# Fitting a nanobody to Natronomonas thioredoxin

The surface this nanobody covers on thioredoxin from Natronomonas is made largely of loops, with an exposed tryptophan, a neighbouring cysteine and proline, and stretches of backbone open to hydrogen bonding. All the structures and outcomes described here are computed predictions, and none comes from an experiment.

Target sequence: MSVTLKDFYADWCGPCKTQDPILEELAEDYPDVEFDKVDVDSEQDVANEYQVRSLPTLIVENDQGVVERFVGVTQRDDLETALGDAGA

Starting nanobody: QVQLQESGGGLVQAGGSLRLSCAASGIAFGYHATAWYRQTPGKQRERIAIINRDDKIEYVDSVKGRFTISRDDAKNTMYLQMNSLIPEDTAVYYCNLFIKLPDLIEMFWGRGTQVTVSS

Computed backbone of the complex, before any changes:
Amino acid sequence: MSVTLKDFYADWCGPCKTQDPILEELAEDYPDVEFDKVDVDSEQDVANEYQVRSLPTLIVENDQGVVERFVGVTQRDDLETALGDAGA
Amino acid sequence: QVQLQESGGGLVQAGGSLRLSCAASGIAFGYHATAWYRQTPGKQRERIAIINRDDKIEYVDSVKGRFTISRDDAKNTMYLQMNSLIPEDTAVYYCNLFIKLPDLIEMFWGRGTQVTVSS
């Protein structure tokens, strides 16, 4: 089961900077999960595909599709639950 | 509910000028970051001008000196004055509003207005 966490962000997004260290620490404990940073200013087609309207938006997905969507700064415990539900 | 409506687009000859307007309802423009974007077919949307929350204004190099962004808070309307237009300015122009909250930023987009610059 391939698990991905997509992090939709922009350089001008202050709350995204609050989210960054949480994701960096999480990634150290989940080496089999792909952490995919999506800059909404340069990857607008991807942001539109996932209907991203707020930043940060975090999407946990696997081979079967989107498992969970989080809008706004999201804490590690909620992300870990979603990663587990996705098969990580 | 927040709605943004652009107007003022159209066909103009190279060297000409247009003034775009973006009227907002459901929210006041004041104290929020507001911007103009443009998109040509097959390319990504480019932010070309922004009024930041602190009222500082920034432009991309390709429009600097030719385009002027402004806002009239009494009319709840943002403007883009476009002078010395060239065919490369042909695009759909979108207004955008960013609402900053403690843990997220919400983004609102208008439907766009077409600007076509003929040579």
């Amino acid at each position: 089961m391939s698990v991905t966490l997509k992090d939709f962000y922009a350089d001008w997004c202050g709350p995204c900077k609050t989210q960054d260290p949480i994701l960096e620490e999480l990634a150290e404990d989940y080496p089999d999960v792909e952490f995919d940073k999506v800059d909404v200013d340069s990857e607008q087609d991807v942001a539109n595909e996932y209907q991203v309207r707020s930043l940060p938006t975090l999407i946990v997905e696997n081979d079967q599709g989107v498992v969970e969507r989080f809008v706004g700064v999201t804490q590690r415990d909620d992300l870990e639950t979603a990663l587990g539900d996705a098969g990580a | 509910q927040v709605q943004l409506q652009e107007s003022g687009g159209g066909l103009v000859q190279a060297g000409g000028s247009l003034r775009l307007s973006c009227a907002a309802s459901g929210i006041a423009f004041g104290y929020h970051a507001t911007a103009w974007y443009r998109q040509t077919p097959g390319k990504q949307r480019e932010r070309i001008a922004i009024i930041n929350r602190d009222d500082k204004i920034e432009y991309v190099d390709s429009v600097k000196g030719r385009f002027t962004i402004s806002r009239d808070d009494a009319k709840n309307t943002m403007y883009l004055q476009m002078n010395s237009l060239i065919p490369e300015d042909t695009a759909v122009y979108y207004c955008n509003l960013f609402i900053k909250l403690p843990d997220l930023i919400e983004m609102f987009w208008g439907r766009g207005t077409q600007v076509t610059v003929s040579s």

Numbering is sequential along each chain rather than by an antibody scheme. The binder's CDR3 loop makes most of the starting contacts: Asp103, Ile105 and Met107 pair their backbones with target Val73, Leu55 and Arg53, respectively, while binder Phe98, Ile105 and Met107 gather around target Trp12. Each variant makes replacements in the running best, which at first is the starting nanobody.

## 1. Positions 103 and 107

Is the variant with tyrosine in place of Asp103 and glutamate in place of Met107 predicted to bind worse than the running best?

Result: Yes, far worse. No reliable bound arrangement emerges. Met107 normally lies against target Trp12, Arg53, Ser54 and Leu55, and a charge may be costly in that partly greasy site, although the replacements are not tested separately.

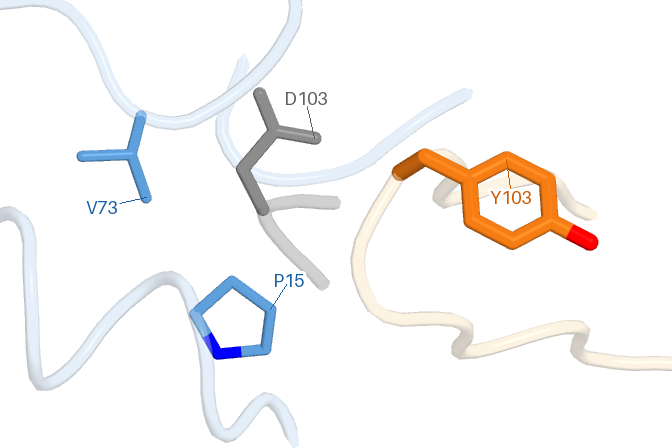
Tyrosine in place of Asp103, overlaid on the earlier design's pose near target Pro15 and Val73, with the old side chain gray, the new one orange and target residues blue. Each close-up shows one of several predicted models, with close polar atoms joined by dashes; the text goes by what most predictions agree on, which may be fewer bonds.

## 2. Positions 56 and 100

Up, down or flat: how do glycine in place of Lys56 and glutamate in place of Lys100 affect predicted binding?

Result: Up, and this becomes the running best. Binder position 56, in CDR2, has no lasting target contact before or after. Glu100 grazes target Pro15, and the binder's framework Gln44 gains contact with the target's Gln44. Shedding positive charge may suit this acidic target, but neither replacement can be credited alone.

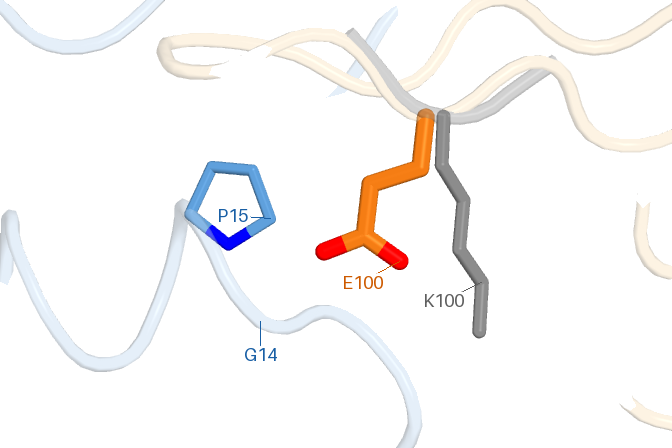
Glutamate in place of Lys100, near target Gly14 and Pro15.

## 3. Positions 103 and 107

Would you expect asparagine in place of Asp103 and leucine in place of Met107 to hold the target more firmly than the running best does?

Result: No, about as firmly in the prediction, so the running best stays. Asn103 keeps the backbone bond and packing with target Val73, suggesting that no charge is needed there. Leu107 gives up target Ser54 but still meets Trp12, Arg53 and Leu55.

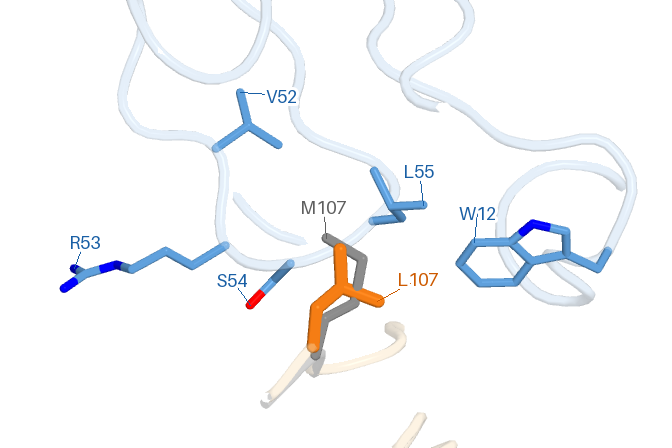
Leucine in place of Met107, near target Trp12, Arg53, Ser54 and Leu55.

## 4. Positions 98, 104 and 107

Is predicted binding worse with tryptophan in place of Phe98, methionine in place of Leu104 and alanine in place of Met107?

Result: Yes, worse. Ala107 retains the backbone bond to target Arg53 but loses all of methionine's packing, a likely source of the decline. Met104, like leucine, only skims the target. The gains elsewhere do not compensate: binder Trp98 and Ile105 pack against target Leu55, and target Asp41 forms a hydrogen bond with binder Tyr37 and a salt bridge with binder Arg47.

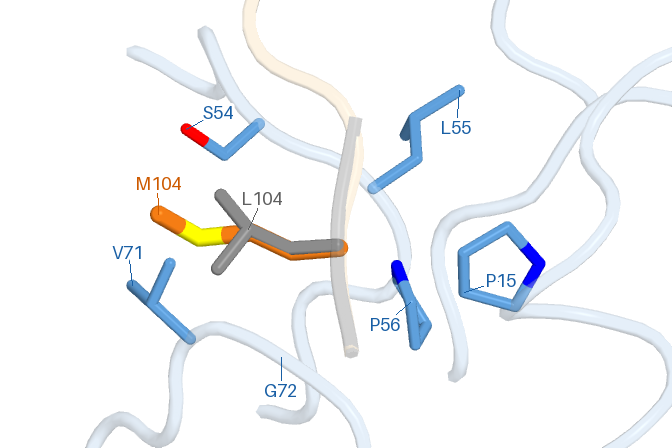
Methionine in place of Leu104, near target Ser54, Val71 and Gly72.

## 5. Positions 103 and 105

Does predicted binding go up, go down or stay flat with valine in place of Asp103 and glutamate in place of Ile105?

Result: Down, by a large margin. The variant cannot be placed on the target with confidence. Ile105 ordinarily nestles among target Trp12, Cys13 and Pro15, a nonpolar patch that probably offers a carboxylate little in return for the water it must shed. Val103 may also contribute.

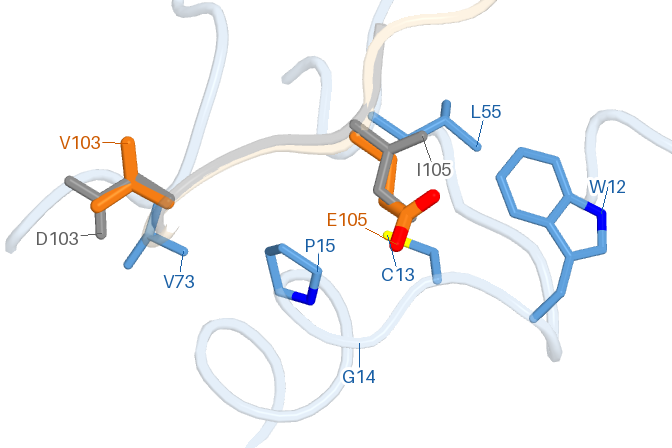
Glutamate in place of Ile105 and valine in place of Asp103, near target Trp12, Pro15 and Val73.

## 6. Positions 100 and 106

Do asparagine in place of Glu100 and valine in place of Glu106 give a firmer predicted hold?

Result: No, a comparable one, and neither is kept. Asn100 loses the faint contact with target Pro15, while Val106 brushes target Arg53 and Ser54 just as glutamate does. Both side chains appear peripheral.

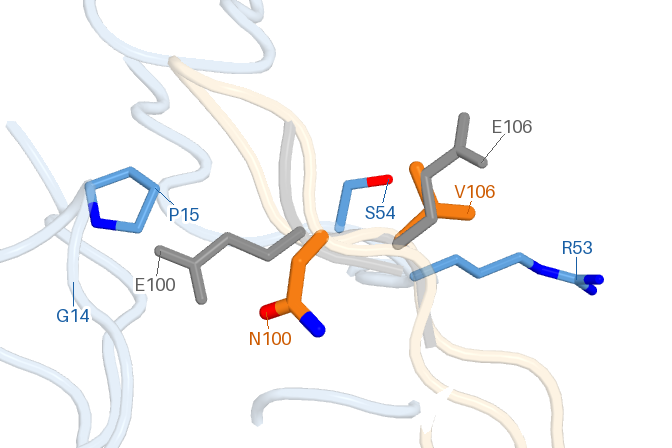
Valine in place of Glu106 and asparagine in place of Glu100, near target Pro15, Arg53 and Ser54.

## 7. Positions 103, 104 and 105

Is the variant with asparagine in place of Asp103, methionine in place of Leu104 and tyrosine in place of Ile105 expected to bind worse?

Result: Yes, worse. Asn103 and Tyr105 preserve their predecessors' contacts and Met104 settles against target Gly72, but binder Met107 loses target Ser54. Since Asn103 is tolerated in variant 3, the bulky ring at 105 is a plausible suspect, though the contacts do not establish it.

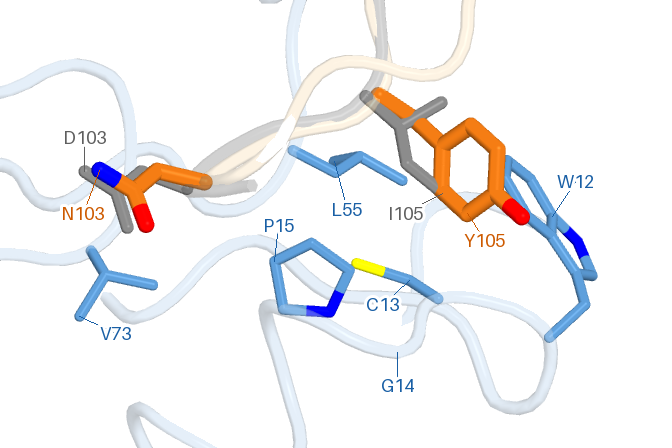
Tyrosine in place of Ile105 and asparagine in place of Asp103, near target Trp12, Pro15 and Val73.

## 8. Positions 104 and 105

Up, down or flat: where does modelled binding go with valine in place of Leu104 and arginine in place of Ile105?

Result: Far down. The prediction finds no dependable complex. Leu104 has only glancing contacts to lose, whereas Ile105 covers target Trp12, Cys13 and Pro15. Together with variant 5, this suggests that the patch disfavors charge of either sign.

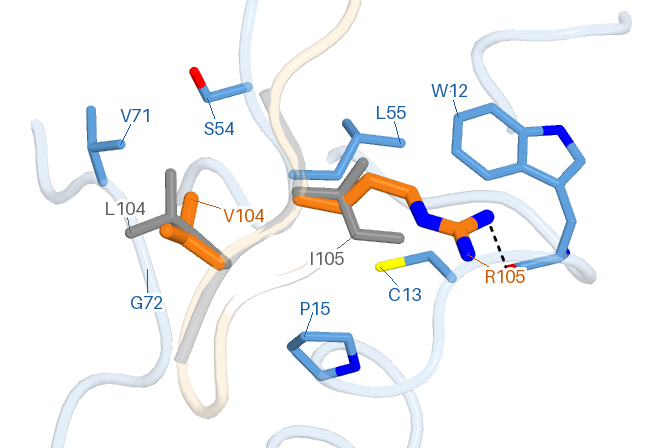
Arginine in place of Ile105 and valine in place of Leu104, near target Trp12, Pro15 and Val71.

## 9. Positions 98 and 104

Do tyrosine in place of Phe98 and methionine in place of Leu104 make predicted binding worse?

Result: No, the two designs are comparable, and the running best stays. Tyr98 rests on target Trp12 as phenylalanine does. Met104 sits more snugly against target Val71 and Gly72 without evident benefit. Its tolerance here points further toward Tyr105 as the problem in variant 7.

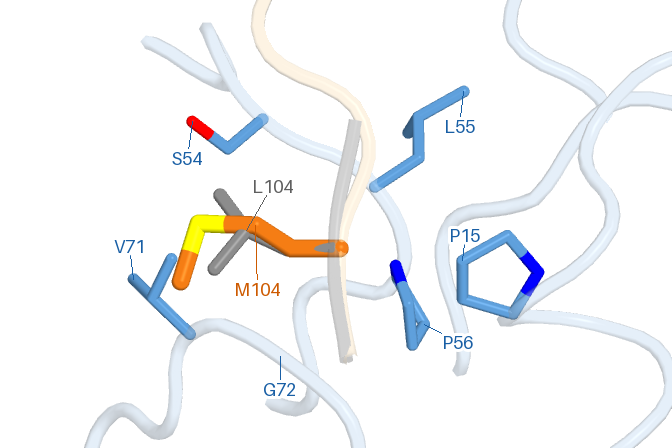
Methionine in place of Leu104, near target Pro56, Val71 and Gly72.

## 10. Positions 100 and 105

Would you expect phenylalanine in place of Glu100 and glutamine in place of Ile105 to leave the target bound more firmly?

Result: No, far less firmly in the prediction. The new contacts cannot be read because the binder's placement is uncertain. Glu100 only grazes target Pro15, so losing isoleucine's packing seems the likelier cause. Even a neutral polar group may be unwelcome at 105.

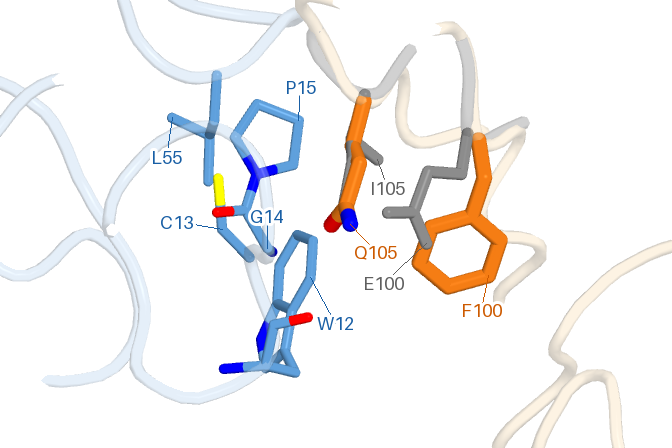
Glutamine in place of Ile105 and phenylalanine in place of Glu100, near target Trp12, Cys13 and Pro15.

## 11. Positions 98 and 105

Is the variant with aspartate in place of Phe98 and leucine in place of Ile105 predicted to bind worse?

Result: No, better, and it becomes the running best. Leu105 keeps the packing with target Trp12, Cys13 and Pro15 and the backbone bond to target Leu55. Asp98 hardly reaches target Trp12, while binder Leu104 now presses against target Ser54 and Val71. Leucine branches farther from the backbone than isoleucine, which may let the loop settle, but Asp98 could share the credit.

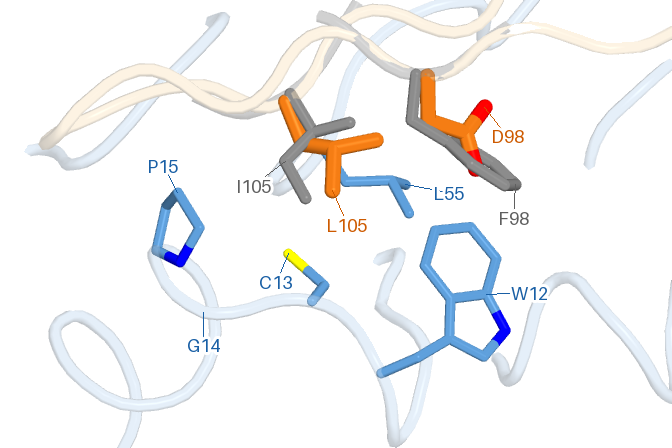
Leucine in place of Ile105 and aspartate in place of Phe98, near target Trp12, Pro15 and Leu55.

## 12. Positions 28, 105 and 107

Up, down or flat: how do leucine in place of Ala28, valine in place of Leu105 and leucine in place of Met107 affect computed binding?

Result: Down. Position 28, in CDR1, makes no stable contact either way. Val105 keeps the same partners, but Leu107 loses target Ser54, and binder Leu104 loses its packing against target Ser54, Val71 and Gly72. The smaller valine may seat the loop less well.

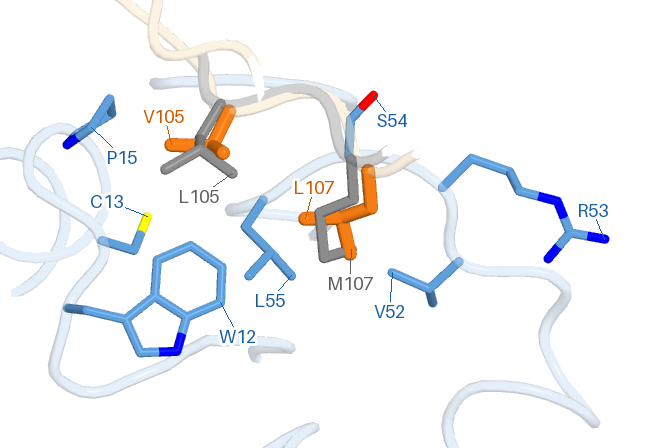
Valine in place of Leu105 and leucine in place of Met107, near target Trp12, Pro15 and Arg53.

## 13. Positions 98 and 104

Is the target predicted to be held more firmly with valine in place of Asp98 and aspartate in place of Leu104?

Result: No, less firmly. Val98 restores packing with target Trp12 and binder Leu105 adds packing with target Leu55, yet Asp104 merely skims the surface where leucine lies against target Ser54, Val71 and Gly72. A short, charged side chain probably suits that uncharged stretch poorly.

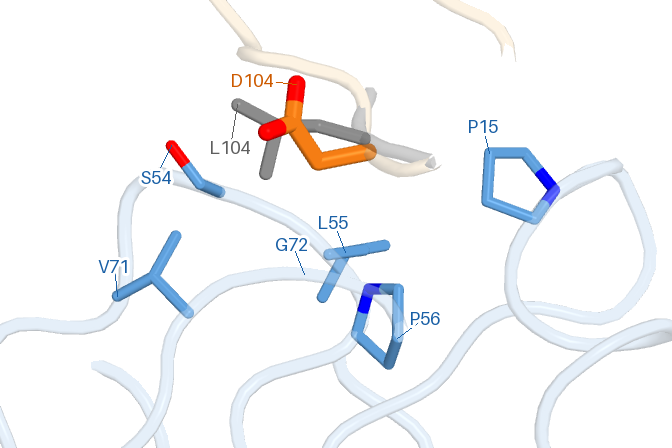
Aspartate in place of Leu104, near target Ser54, Val71 and Gly72.

## 14. Positions 30 and 107

Is modelled binding worse with arginine in place of Gly30 and leucine in place of Met107?

Result: Yes, worse. Neither residue at CDR1 position 30 engages the target consistently, and Leu107 again loses target Ser54. The same loss carries no clear cost in variant 3, so the contacts leave this outcome unexplained.

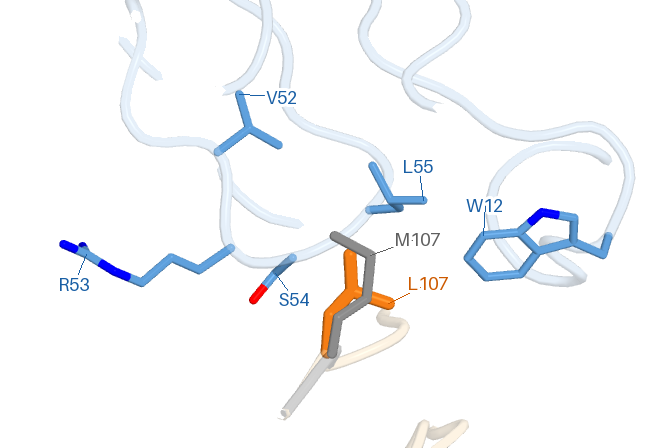
Leucine in place of Met107, near target Trp12, Arg53, Ser54 and Leu55.

## 15. Positions 98 and 105

Is predicted binding up, down or flat with asparagine in place of Asp98 and phenylalanine in place of Leu105?

Result: Down. Asn98 loses a marginal contact with target Trp12, while Phe105 keeps leucine's contacts and adds packing against target Leu55. The contacts alone do not explain the drop, but the parallel with Tyr105 suggests that an aromatic ring fits less well here.

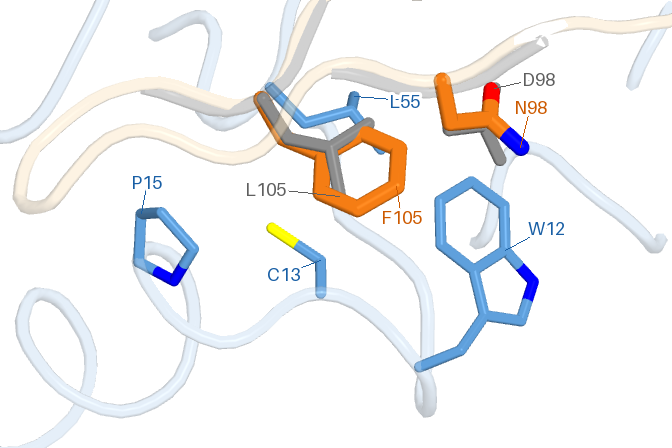
Phenylalanine in place of Leu105 and asparagine in place of Asp98, near target Trp12, Pro15 and Leu55.

## 16. Positions 98, 102 and 103

Would you expect a firmer hold with arginine in place of Asp98, isoleucine in place of Pro102 and tyrosine in place of Asp103?

Result: Yes, the predicted hold is firmer, and this becomes the running best. Arg98 lies against target Trp12, perhaps benefiting from the attraction between a cation and an aromatic ring. Ile102 grazes target Pro15 as proline does, and Tyr103 keeps the backbone bond and packing with target Val73. No replacement is isolated, but tolerance of Tyr103 here implicates Glu107 in variant 1.

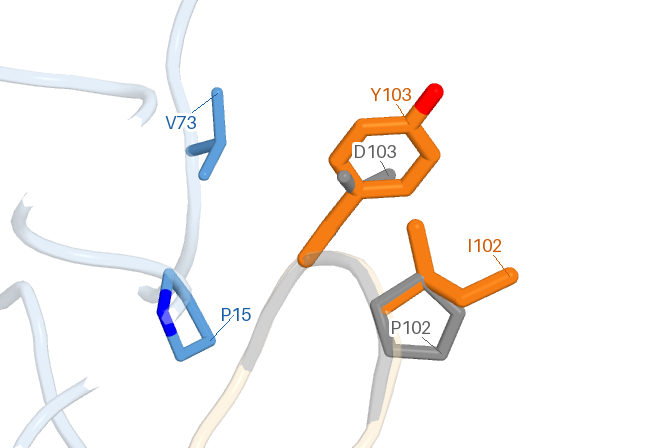
Tyrosine in place of Asp103 and isoleucine in place of Pro102, near target Pro15 and Val73.

## The resulting design

Variant 16 is the best overall, with a confidently modelled interface and predicted binding far better than at the start. It carries Gly56 and Glu100 from variant 2, Leu105 from variant 11, and its own Arg98, Ile102 and Tyr103.

Final sequence: QVQLQESGGGLVQAGGSLRLSCAASGIAFGYHATAWYRQTPGKQRERIAIINRDDGIEYVDSVKGRFTISRDDAKNTMYLQMNSLIPEDTAVYYCNLRIELIYLLEMFWGRGTQVTVSS

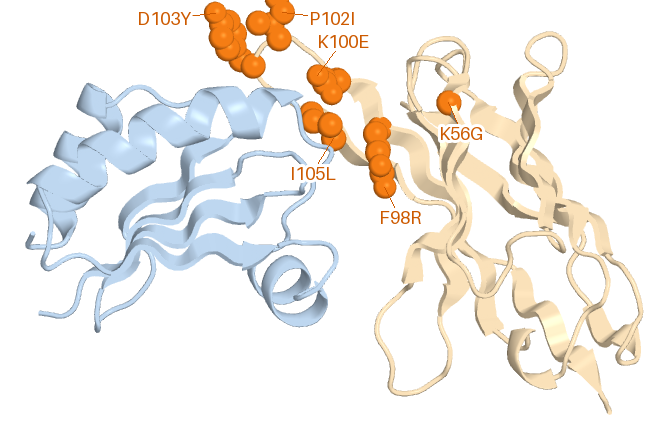
The whole final complex, with the target pale blue, the binder pale orange and side chains that differ from the start as orange spheres.

## What this target wants from a binder

The predictions favor a CDR3 whose backbone at 103, 105 and 107 pairs with target Val73, Leu55 and Arg53, supported by framework Gln44 and Arg45 near target Ser42 and Gln44. Because replacements always come in combination, the side-chain preferences are inferences.

Binder position 105 appears most selective, favoring leucine or isoleucine against target Trp12, Cys13 and Pro15. Position 107 favors methionine alongside target Trp12 and Leu55, with mixed results for leucine. Position 104 suits leucine or methionine over target Val71 and Gly72. Position 103 is more permissive, keeping its backbone bond with aspartate, asparagine or tyrosine. Position 98 also accepts varied chemistry, with arginine against target Trp12 in the best design.

Above all, the predictions argue against charged or strongly polar side chains at 105 and glutamate at 107. Less severely, they disfavor aromatic rings or valine at 105, alanine at 107 and aspartate at 104.